The nanobody in this tutorial covers a mixed surface on its target, a glutathione transferase: greasy patches on several helices, a scattering of basic side chains, and loops from near both ends of the chain. Nothing here was measured, and every structure and outcome is a prediction.

The target sequence is MLTVHHLNNSRSQRVLWLLEELGVPYEIARYQRQPDMRAPKELRAIHPLGKSPVITDNGNTIAESGAIIEYLIATYGNGRLIPPPNTPERLRFTYWLHYAEGSAMQPLLLKLLFTLMPKRAPALLRPLVRKVSNQALTALVNPQLKQHMDYWEGELAKSEWFAGNEFTAADIQMSFPLEAAQARGGLEQGHPRAMAFLERIHARPAYARALEKGGPYQVGR

The starting nanobody is EVQLVESGGGLVQAGGSLRLSCAASGSDLSFSDTRWYRQAPGKQRELVASILLGGITVYVDSVKGRFTISRDNAENTLYLQMNSLKPEDTAVYYCWDELALLDGINYWGQGTQVTVSS

Predicted structure:
């Protein structure tokens, strides 16, 4: 039985969304943090790192969003949500599948870090920490993030979806970095095609179903 | 250190409205999945509403159309507008924050009491 080990967060929603696009039966094992931090220990019994997303299926435990997507497409996809082999679109699909976590997320994580550093600094040191953090944001992080966002915009000018003219699981994978860039990366400024991409994916019925199934019903603890 | 401080609870008659606030310090709610939960006496804590990293909102069926979750990124504050309140909405309301880009890091508020009289 295919089980999604879900922490009710944006990172694991992509897996639920993929399963709804495929129409695959699955169960959701839900984990919540309690004051005693118990959920991470229970999830570590599934996978030692205790991180999401993680699935179990046919006696296998599979982590990493890219690996999970590849497994589900190969096992249950029947040629859907992936370009045909030996096409330029298939190479682009593979590229975006790896690019999302390997390249897009780096400047976003750095932006989070330097945004939080002054908020966590002792009051006496806060002005100094803010100056250092703002310099890193201005000189290093924001230019790289803008470069990535401009790149997304340019690629979406070439085709409606990241791998080509058909929606694929690469678009599911890219949804998270684009959503993070929308939230605090400045995506709205100068990137109308990337913003339209987010509107299209959020309007998909499978996306809504994944939110309902992954969302608010039964949070045990 | 991260702190989430709820306010705006109180006693209200059925049909009335309340606006709950959750002020965050040490976190940045714009990088977060944020939620309101509630816990009635003798019951388990249940989810009420969520606002995800990308701004998508989700509500439980019992509050759809009556409650609105929102977030003010400039003030680093999460809100819950509660309209058409019913006695069954009586509970302690908690805000919850998880940094969406960092695995497993989340925080709870201390809660604010909402009491809806008949």
């Amino acid at each position: 039985m295919l089980t999604v080990h879900h922490l009710n967060n944006s990172r694991s929603q992509r897996v639920l969304w993929l399963l709804e696009e495929l129409g695959v039966p699955y169960e959701i094992a839900r984990y919540q943090r309690q004051p005693d931090m118990r959920a991470p220990k229970e999830l570590r019994a599934i996978h030692p790192l205790g991180k999401s997303p993680v699935i179990t299926d046919n006696g296998n435990t599979i982590a990493e969003s890219g690996a999970i997507i590849e497994y589900l497409i190969a096992t249950y996809g029947n040629g859907r949500l992936i370009p045909p082999p030996n096409t330029p679109e298939r190479l682009r699909f593979t590229y975006w599948l790896h690019y999302a976590e390997g390249s897009a997320m780096q400047p976003l994580l750095l932006k989070l870090l330097f945004t939080l550093m002054p908020k966590r600094a002792p009051a006496l040191l806060r002005p100094l920490v803010r100056k250092v953090s703002n310099q890193a944001l201005t000189a290093l992080v924001n230019p790289q993030l803008k470069q990535h966002m401009d790149y997304w915009e340019g690629e979406l000018a070439k085709s409606e979806w990241f791998a080509g003219n058909e929606f694929t699981a690469a678009d599911i994978q890219m949804s998270f970095p684009l959503e993070a860039a929308q939230a605090r990366g400045g995506l709205e400024q100068g990137h109308p095609r990337a913003m339209a991409f987010l509107e299209r994916i959020h309007a998909r019925p499978a996306y809504a179903r994944a939110l309902e199934k992954g969302g608010p019903y039964q949070v045990g603890r | 250190e991260v702190q989430l401080v709820e306010s705006g609870g109180g006693l209200v008659q059925a049909g009335g409205s309340l606006r709950l606030s959750c002020a965050a310090s040490g976190s940045d709610l714009s990088f977060s999945d944020t939620r309101w939960y509630r816990q009635a006496p003798g019951k388990q804590r249940e989810l009420v509403a969520s606002i995800l990293l990308g701004g998508i909102t989700v509500y439980v069926d019992s509050v759809k159309g009556r409650f609105t979750i929102s977030r003010d990124n400039a003030e680093n504050t999460l809100y819950l507008q509660m309209n058409s309140l019913k006695p069954e909405d009586t509970a302690v309301y908690y805000c919850w924050d998880e940094l969406a880009l960092l695995d497993g890091i989340n925080y709870w508020g201390q809660g604010t009491q909402v009491t809806v009289s008949s």

Residues are numbered sequentially along each chain, not by an antibody scheme. Each trial alters the binder and is compared with the best design so far.

We begin with the binder's L101, in CDR3, which nestles among target M105, L108, L109, L112 and F176. Does L101P strengthen or weaken the complex? It is predicted to weaken it greatly, and no reliable binding pose emerges. Proline probably cannot fill leucine's space, and its ring may also distort the loop.

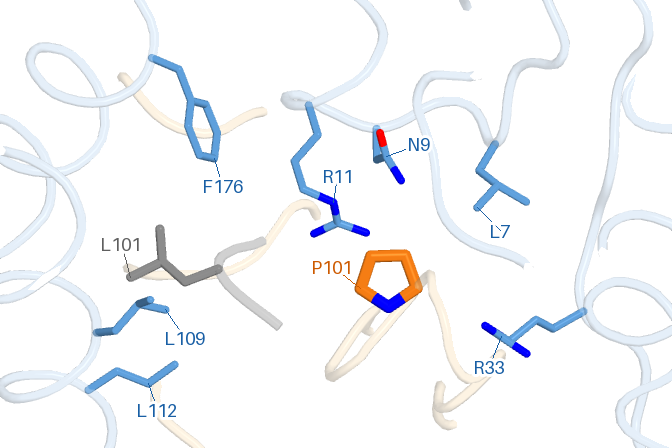
L101P laid onto the earlier pose near target L109, L112 and F176, with the old side chain gray, the new one orange and target residues blue. Each close-up shows one of several predicted models, with close polar atoms joined by dashes; the text counts only contacts that most of the models share.

In CDR1, the backbone of G26 hydrogen-bonds to target R120. G54 in CDR2 grazes target E179 and Q182, and G104 in CDR3 grazes target R33 and M37. What is your call on G26Y/G54S/G104S: keep, cut or indifferent? Keep, since predicted binding improves, and this becomes the best design so far. Y26 retains the backbone bond and lies against target K119 and R120, S54 meets target E179, and the backbone of S104 bonds to target R33. Framework residues Y37 and L47 also gain bonds to target Y217 and Q218. Because the swaps arrive together, none can claim the credit alone.

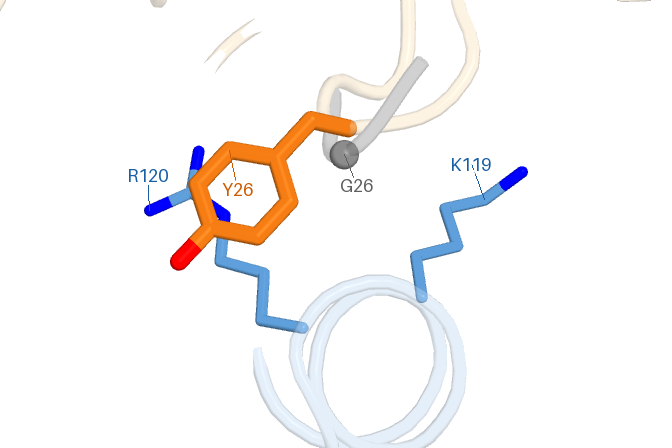
G26Y beside target K119 and R120.

The new S54 rests against target E179. Is binding enhanced by S54I? No, the prediction is that it is greatly diminished. Isoleucine reaches target H202 as well as E179, but the binder's L52 loses touch with target N9. A branched, greasy group may be too bulky for this polar spot, so serine stays.

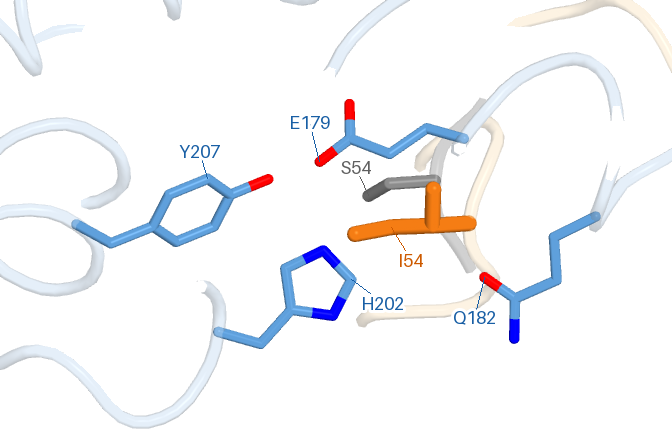
S54I with target E179, Q182, H202 and Y207.

S30, in CDR1, lies against target A183 and R184. Does S30E leave affinity intact? No, computed affinity drops. Glutamate forms a salt bridge with R184 but gives up A183, and framework bonds to target Y217 and Q218 disappear. The binder's D28 already pairs with that arginine, so another acid may only crowd it.

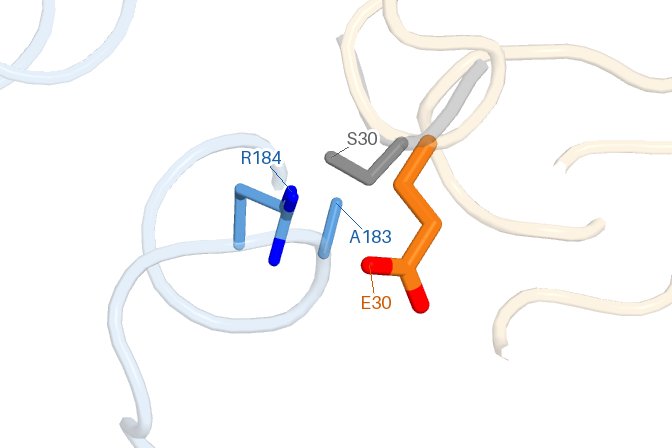
S30E next to target A183 and R184.

E98, in CDR3, hydrogen-bonds to target N8 and forms a salt bridge with target R33. What verdict would you give E98D? Neutral, with predicted binding about level. Aspartate preserves both interactions, which suggests that the acid group matters more than its reach. The design keeps E98.

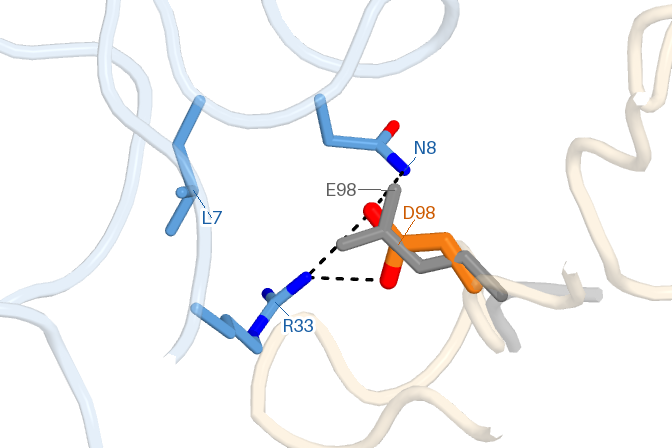
E98D with target L7, N8 and R33.

Take the same glutamate, still paired with target N8 and R33. Does E98A strengthen or weaken the complex? In the model it weakens it. Alanine only brushes N8 and can make neither the hydrogen bond nor the salt bridge. Read alongside the aspartate result, this points to a need for the carboxylate.

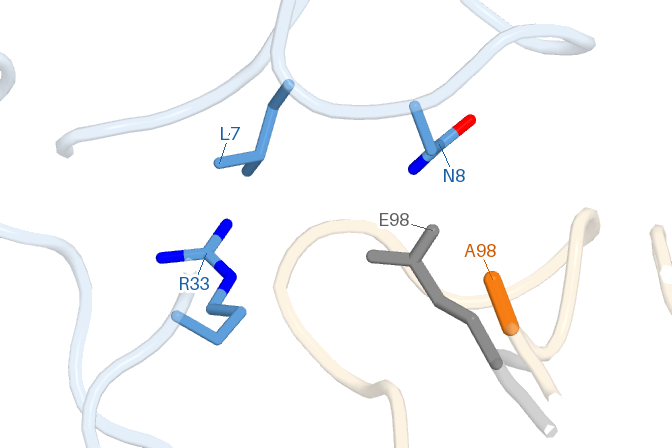
E98A with target L7, N8 and R33.

Back at L101, the side chain sits among the target's M105, leucines and F176, while the backbone bonds to target R11. Would you keep L101W, cut it, or shrug? Cut it, as predicted binding is far worse. Tryptophan stretches to target A180 and R184 but loses M105 and the bond to R11. Given proline's result too, the pocket seems to select for leucine's size and shape, and greasiness alone is not enough.

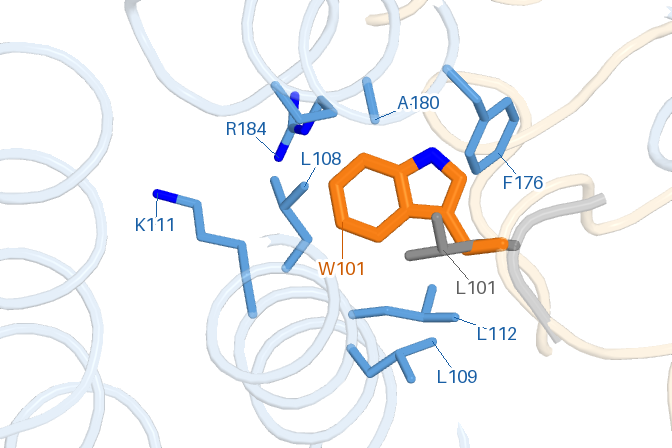
L101W among target L108, L109, L112, F176, A180 and R184.

The binder's Y26 leans on target K119 and R120, bonding to the latter through its backbone. Does Y26R enhance binding? No, predicted binding is essentially unaltered. Arginine keeps its hold on R120, though it loses K119 and brings a positive charge near target R126. The backbone bond, which needs no particular side chain, may be what counts here. Y26 remains.

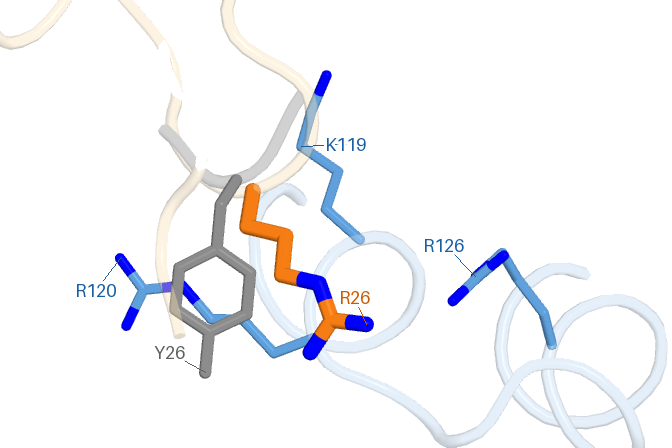
Y26R near target K119, R120 and R126.

Return to S30 and its contacts with target A183 and R184. Is affinity intact after S30D? No, it is expected to fall. Like glutamate, aspartate makes a salt bridge with R184 while A183 and the framework bonds to target Y217 and Q218 are lost. Since both lengths fare poorly, the trouble may be the added charge, or simply any group larger than serine's.

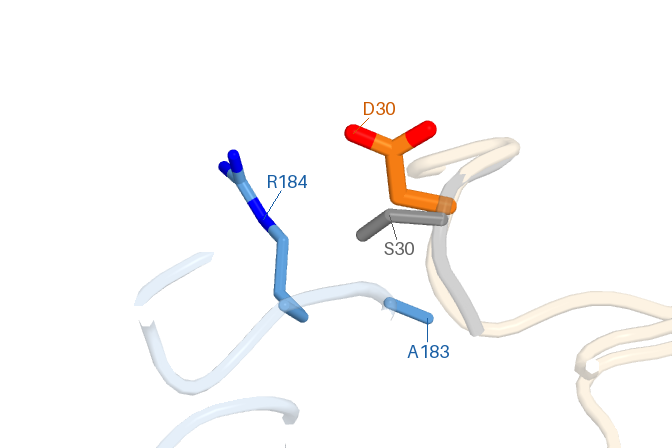
S30D next to target A183 and R184.

D103, in CDR3, forms a salt bridge with target R33, hydrogen-bonds to target S52, and touches target R11 and K51. How would you judge D103W? Unfavourable, because modelled binding goes down. Tryptophan retains only the contact with K51, and the binder's E98 loses its own bridge to R33. A large neutral ring is probably a poor substitute for an acid in such basic surroundings.

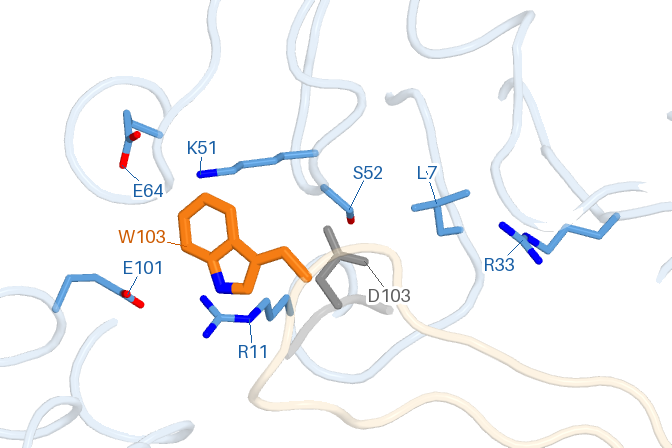
D103W with target R11, R33, K51 and S52.

The binder's D33 hydrogen-bonds to target S10, its R35 bonds to target N9 and touches P216, and L101 occupies the greasy pocket. Does D33E/R35I/L101D strengthen or weaken the complex? It is predicted to weaken it severely, leaving no trustworthy pose. Burying an acid among leucines is usually costly, but lengthening D33 or removing the polar tip of R35 could also hurt, and this trial cannot separate them.

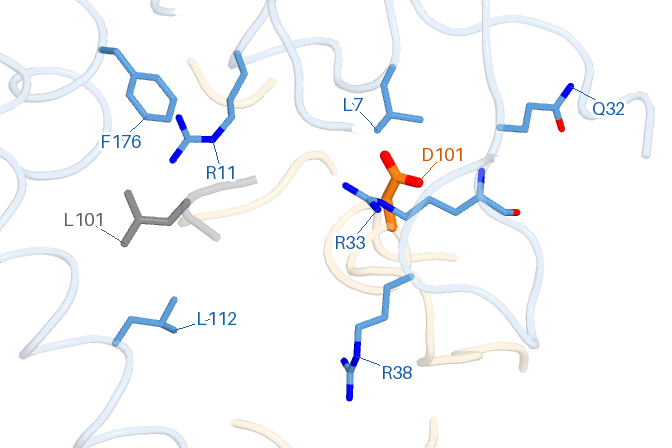
L101D laid onto the earlier pose, with target L7, R11, R33, L112 and F176.

F31, in CDR1, packs against target K111, L112 and R184. Is F31I one to keep, one to cut, or a matter of indifference? One to cut, with a large predicted loss of binding. Isoleucine still touches L112 and R184 but no longer K111. A flat ring probably spans the leucine and the long stems of those basic residues better than a short, branched chain can.

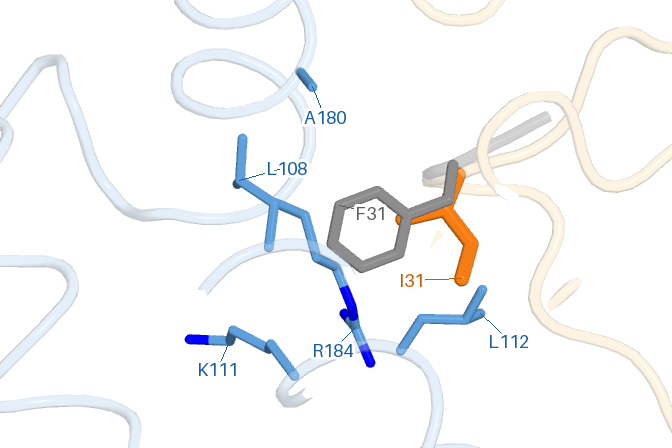
F31I among target L108, K111, L112, A180 and R184.

Consider S30 again, resting on target A183 and R184. Is binding enhanced by S30G? Yes, it is predicted to be, and the swap joins the best design so far. Glycine scarcely touches either residue, while the binder's L52 and V58 gain contact with target L211 and a few contacts elsewhere lapse. Together with the two acids, this suggests that the position does best when small and uncharged, perhaps because CDR1 can then settle more freely.

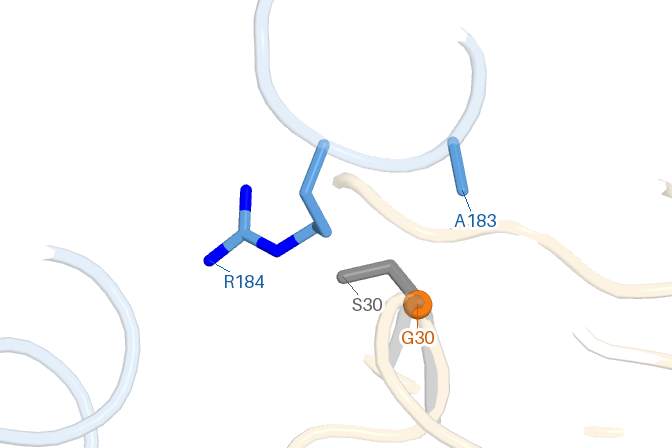
S30G next to target A183 and R184.

Nearby in CDR1, S27 makes only glancing contact with target L116 and K119. Does S27N leave affinity as it was? No, computed affinity increases, and N27 is carried forward. The longer polar side chain gains a hydrogen bond to target R120. That plausibly outweighs the packing lost elsewhere, including that of binder L101 on target L112.

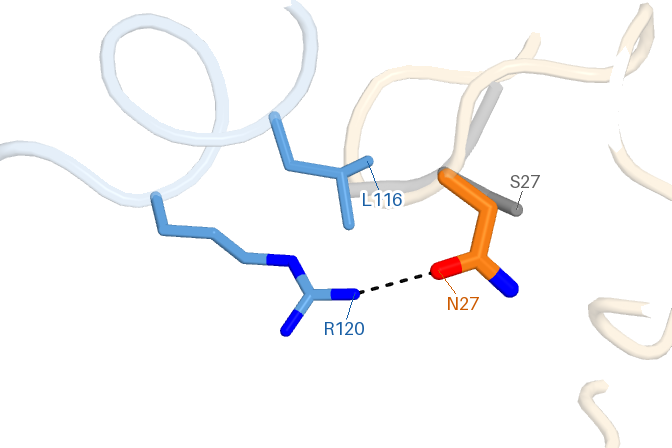
S27N with target L116 and R120.

I105, in CDR3, lies against target M37. What verdict does I105K deserve? Strongly unfavourable for predicted binding, as the model finds no convincing way to seat the binder. Lysine would replace a greasy partner for methionine with a positive charge near target R33, though without a pose this explanation is tentative.

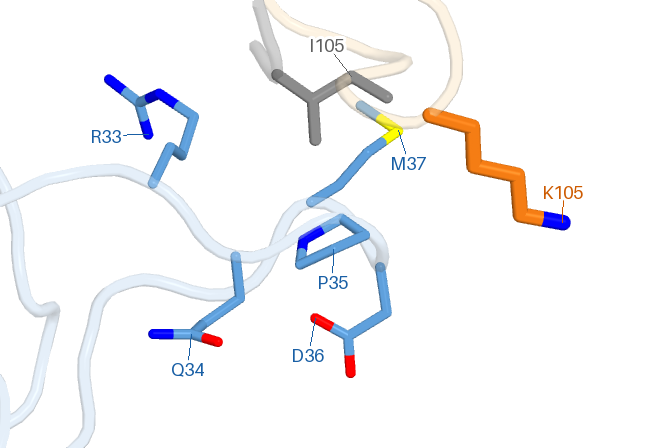
I105K laid onto the earlier pose beside the target stretch from R33 to M37.

Its neighbour N106 just skims target R33. Does N106D strengthen or weaken the complex? It weakens it, by prediction. Aspartate gains a salt bridge to R33, but the binder's R35, Y37 and N73 lose hydrogen bonds to target N9, Y217 and A183. Binder E98 and D103 already engage that arginine, so a further acid may disturb more than it adds.

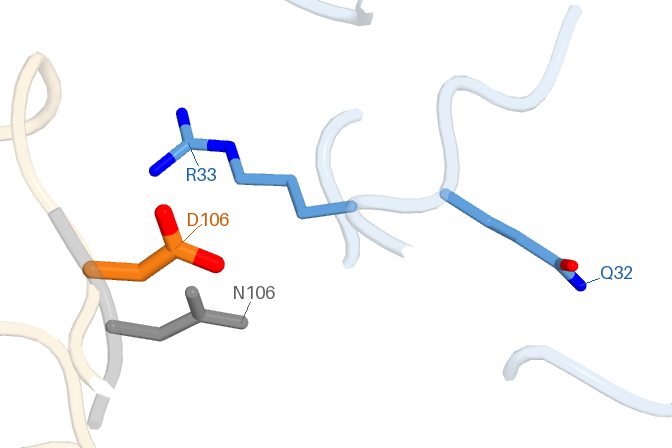
N106D with target Q32 and R33.

D28, in CDR1, touches target T115 and forms a salt bridge with target R184. What is your call on D28N? Cut, since predicted binding worsens sharply and no dependable pose remains. Asparagine has nearly the same shape but no charge, which points to the salt bridge as an anchor.

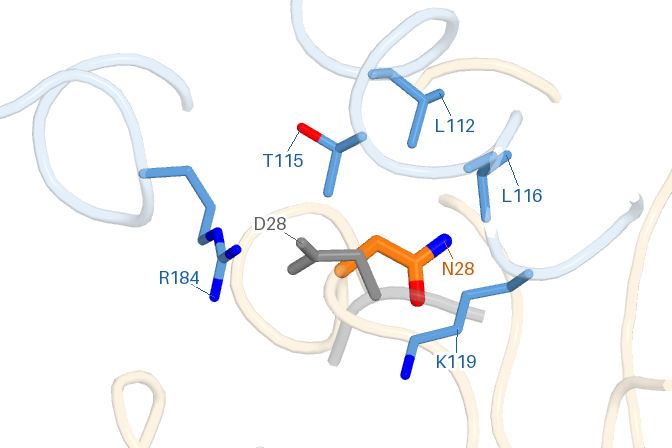
D28N with target L112, T115, L116, K119 and R184.

The best design overall carries G26Y/S27N/S30G/G54S/G104S. It is predicted to bind far better than the starting nanobody, and its interface is modelled with confidence.

Its sequence is EVQLVESGGGLVQAGGSLRLSCAASYNDLGFSDTRWYRQAPGKQRELVASILLSGITVYVDSVKGRFTISRDNAENTLYLQMNSLKPEDTAVYYCWDELALLDSINYWGQGTQVTVSS

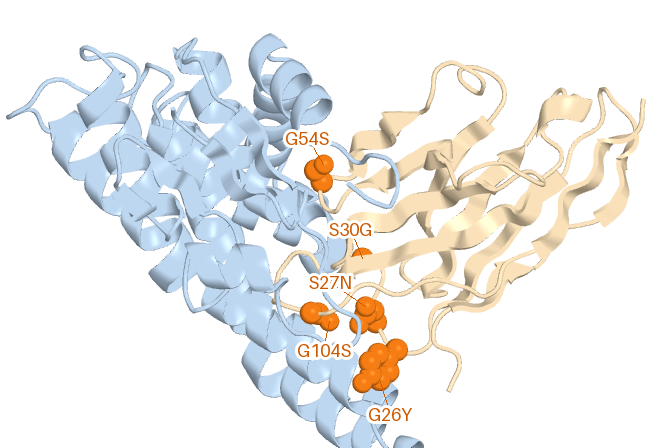
The whole final complex, with the target pale blue, the binder pale orange and the side chains that differ from the start as orange spheres.

For this target, the predictions favor a binder with well-fitted hydrophobic side chains: leucine at 101 in the pocket around target L108, L109 and F176, phenylalanine at 31 against target K111 and L112, and isoleucine at 105 on target M37. They favor acids in specific places, with binder D28 facing target R184, and D103 plus either acid at 98 facing target R33. Around these anchors, they prefer glycine at binder position 30, serine over isoleucine at 54, and asparagine at 27 to bond with target R120, while 26 accepts tyrosine or arginine. They argue against reshaping the hydrophobic anchors, removing the established acids, putting lysine at 105, or adding acids at 30 and 106, where the target's arginines already have partners.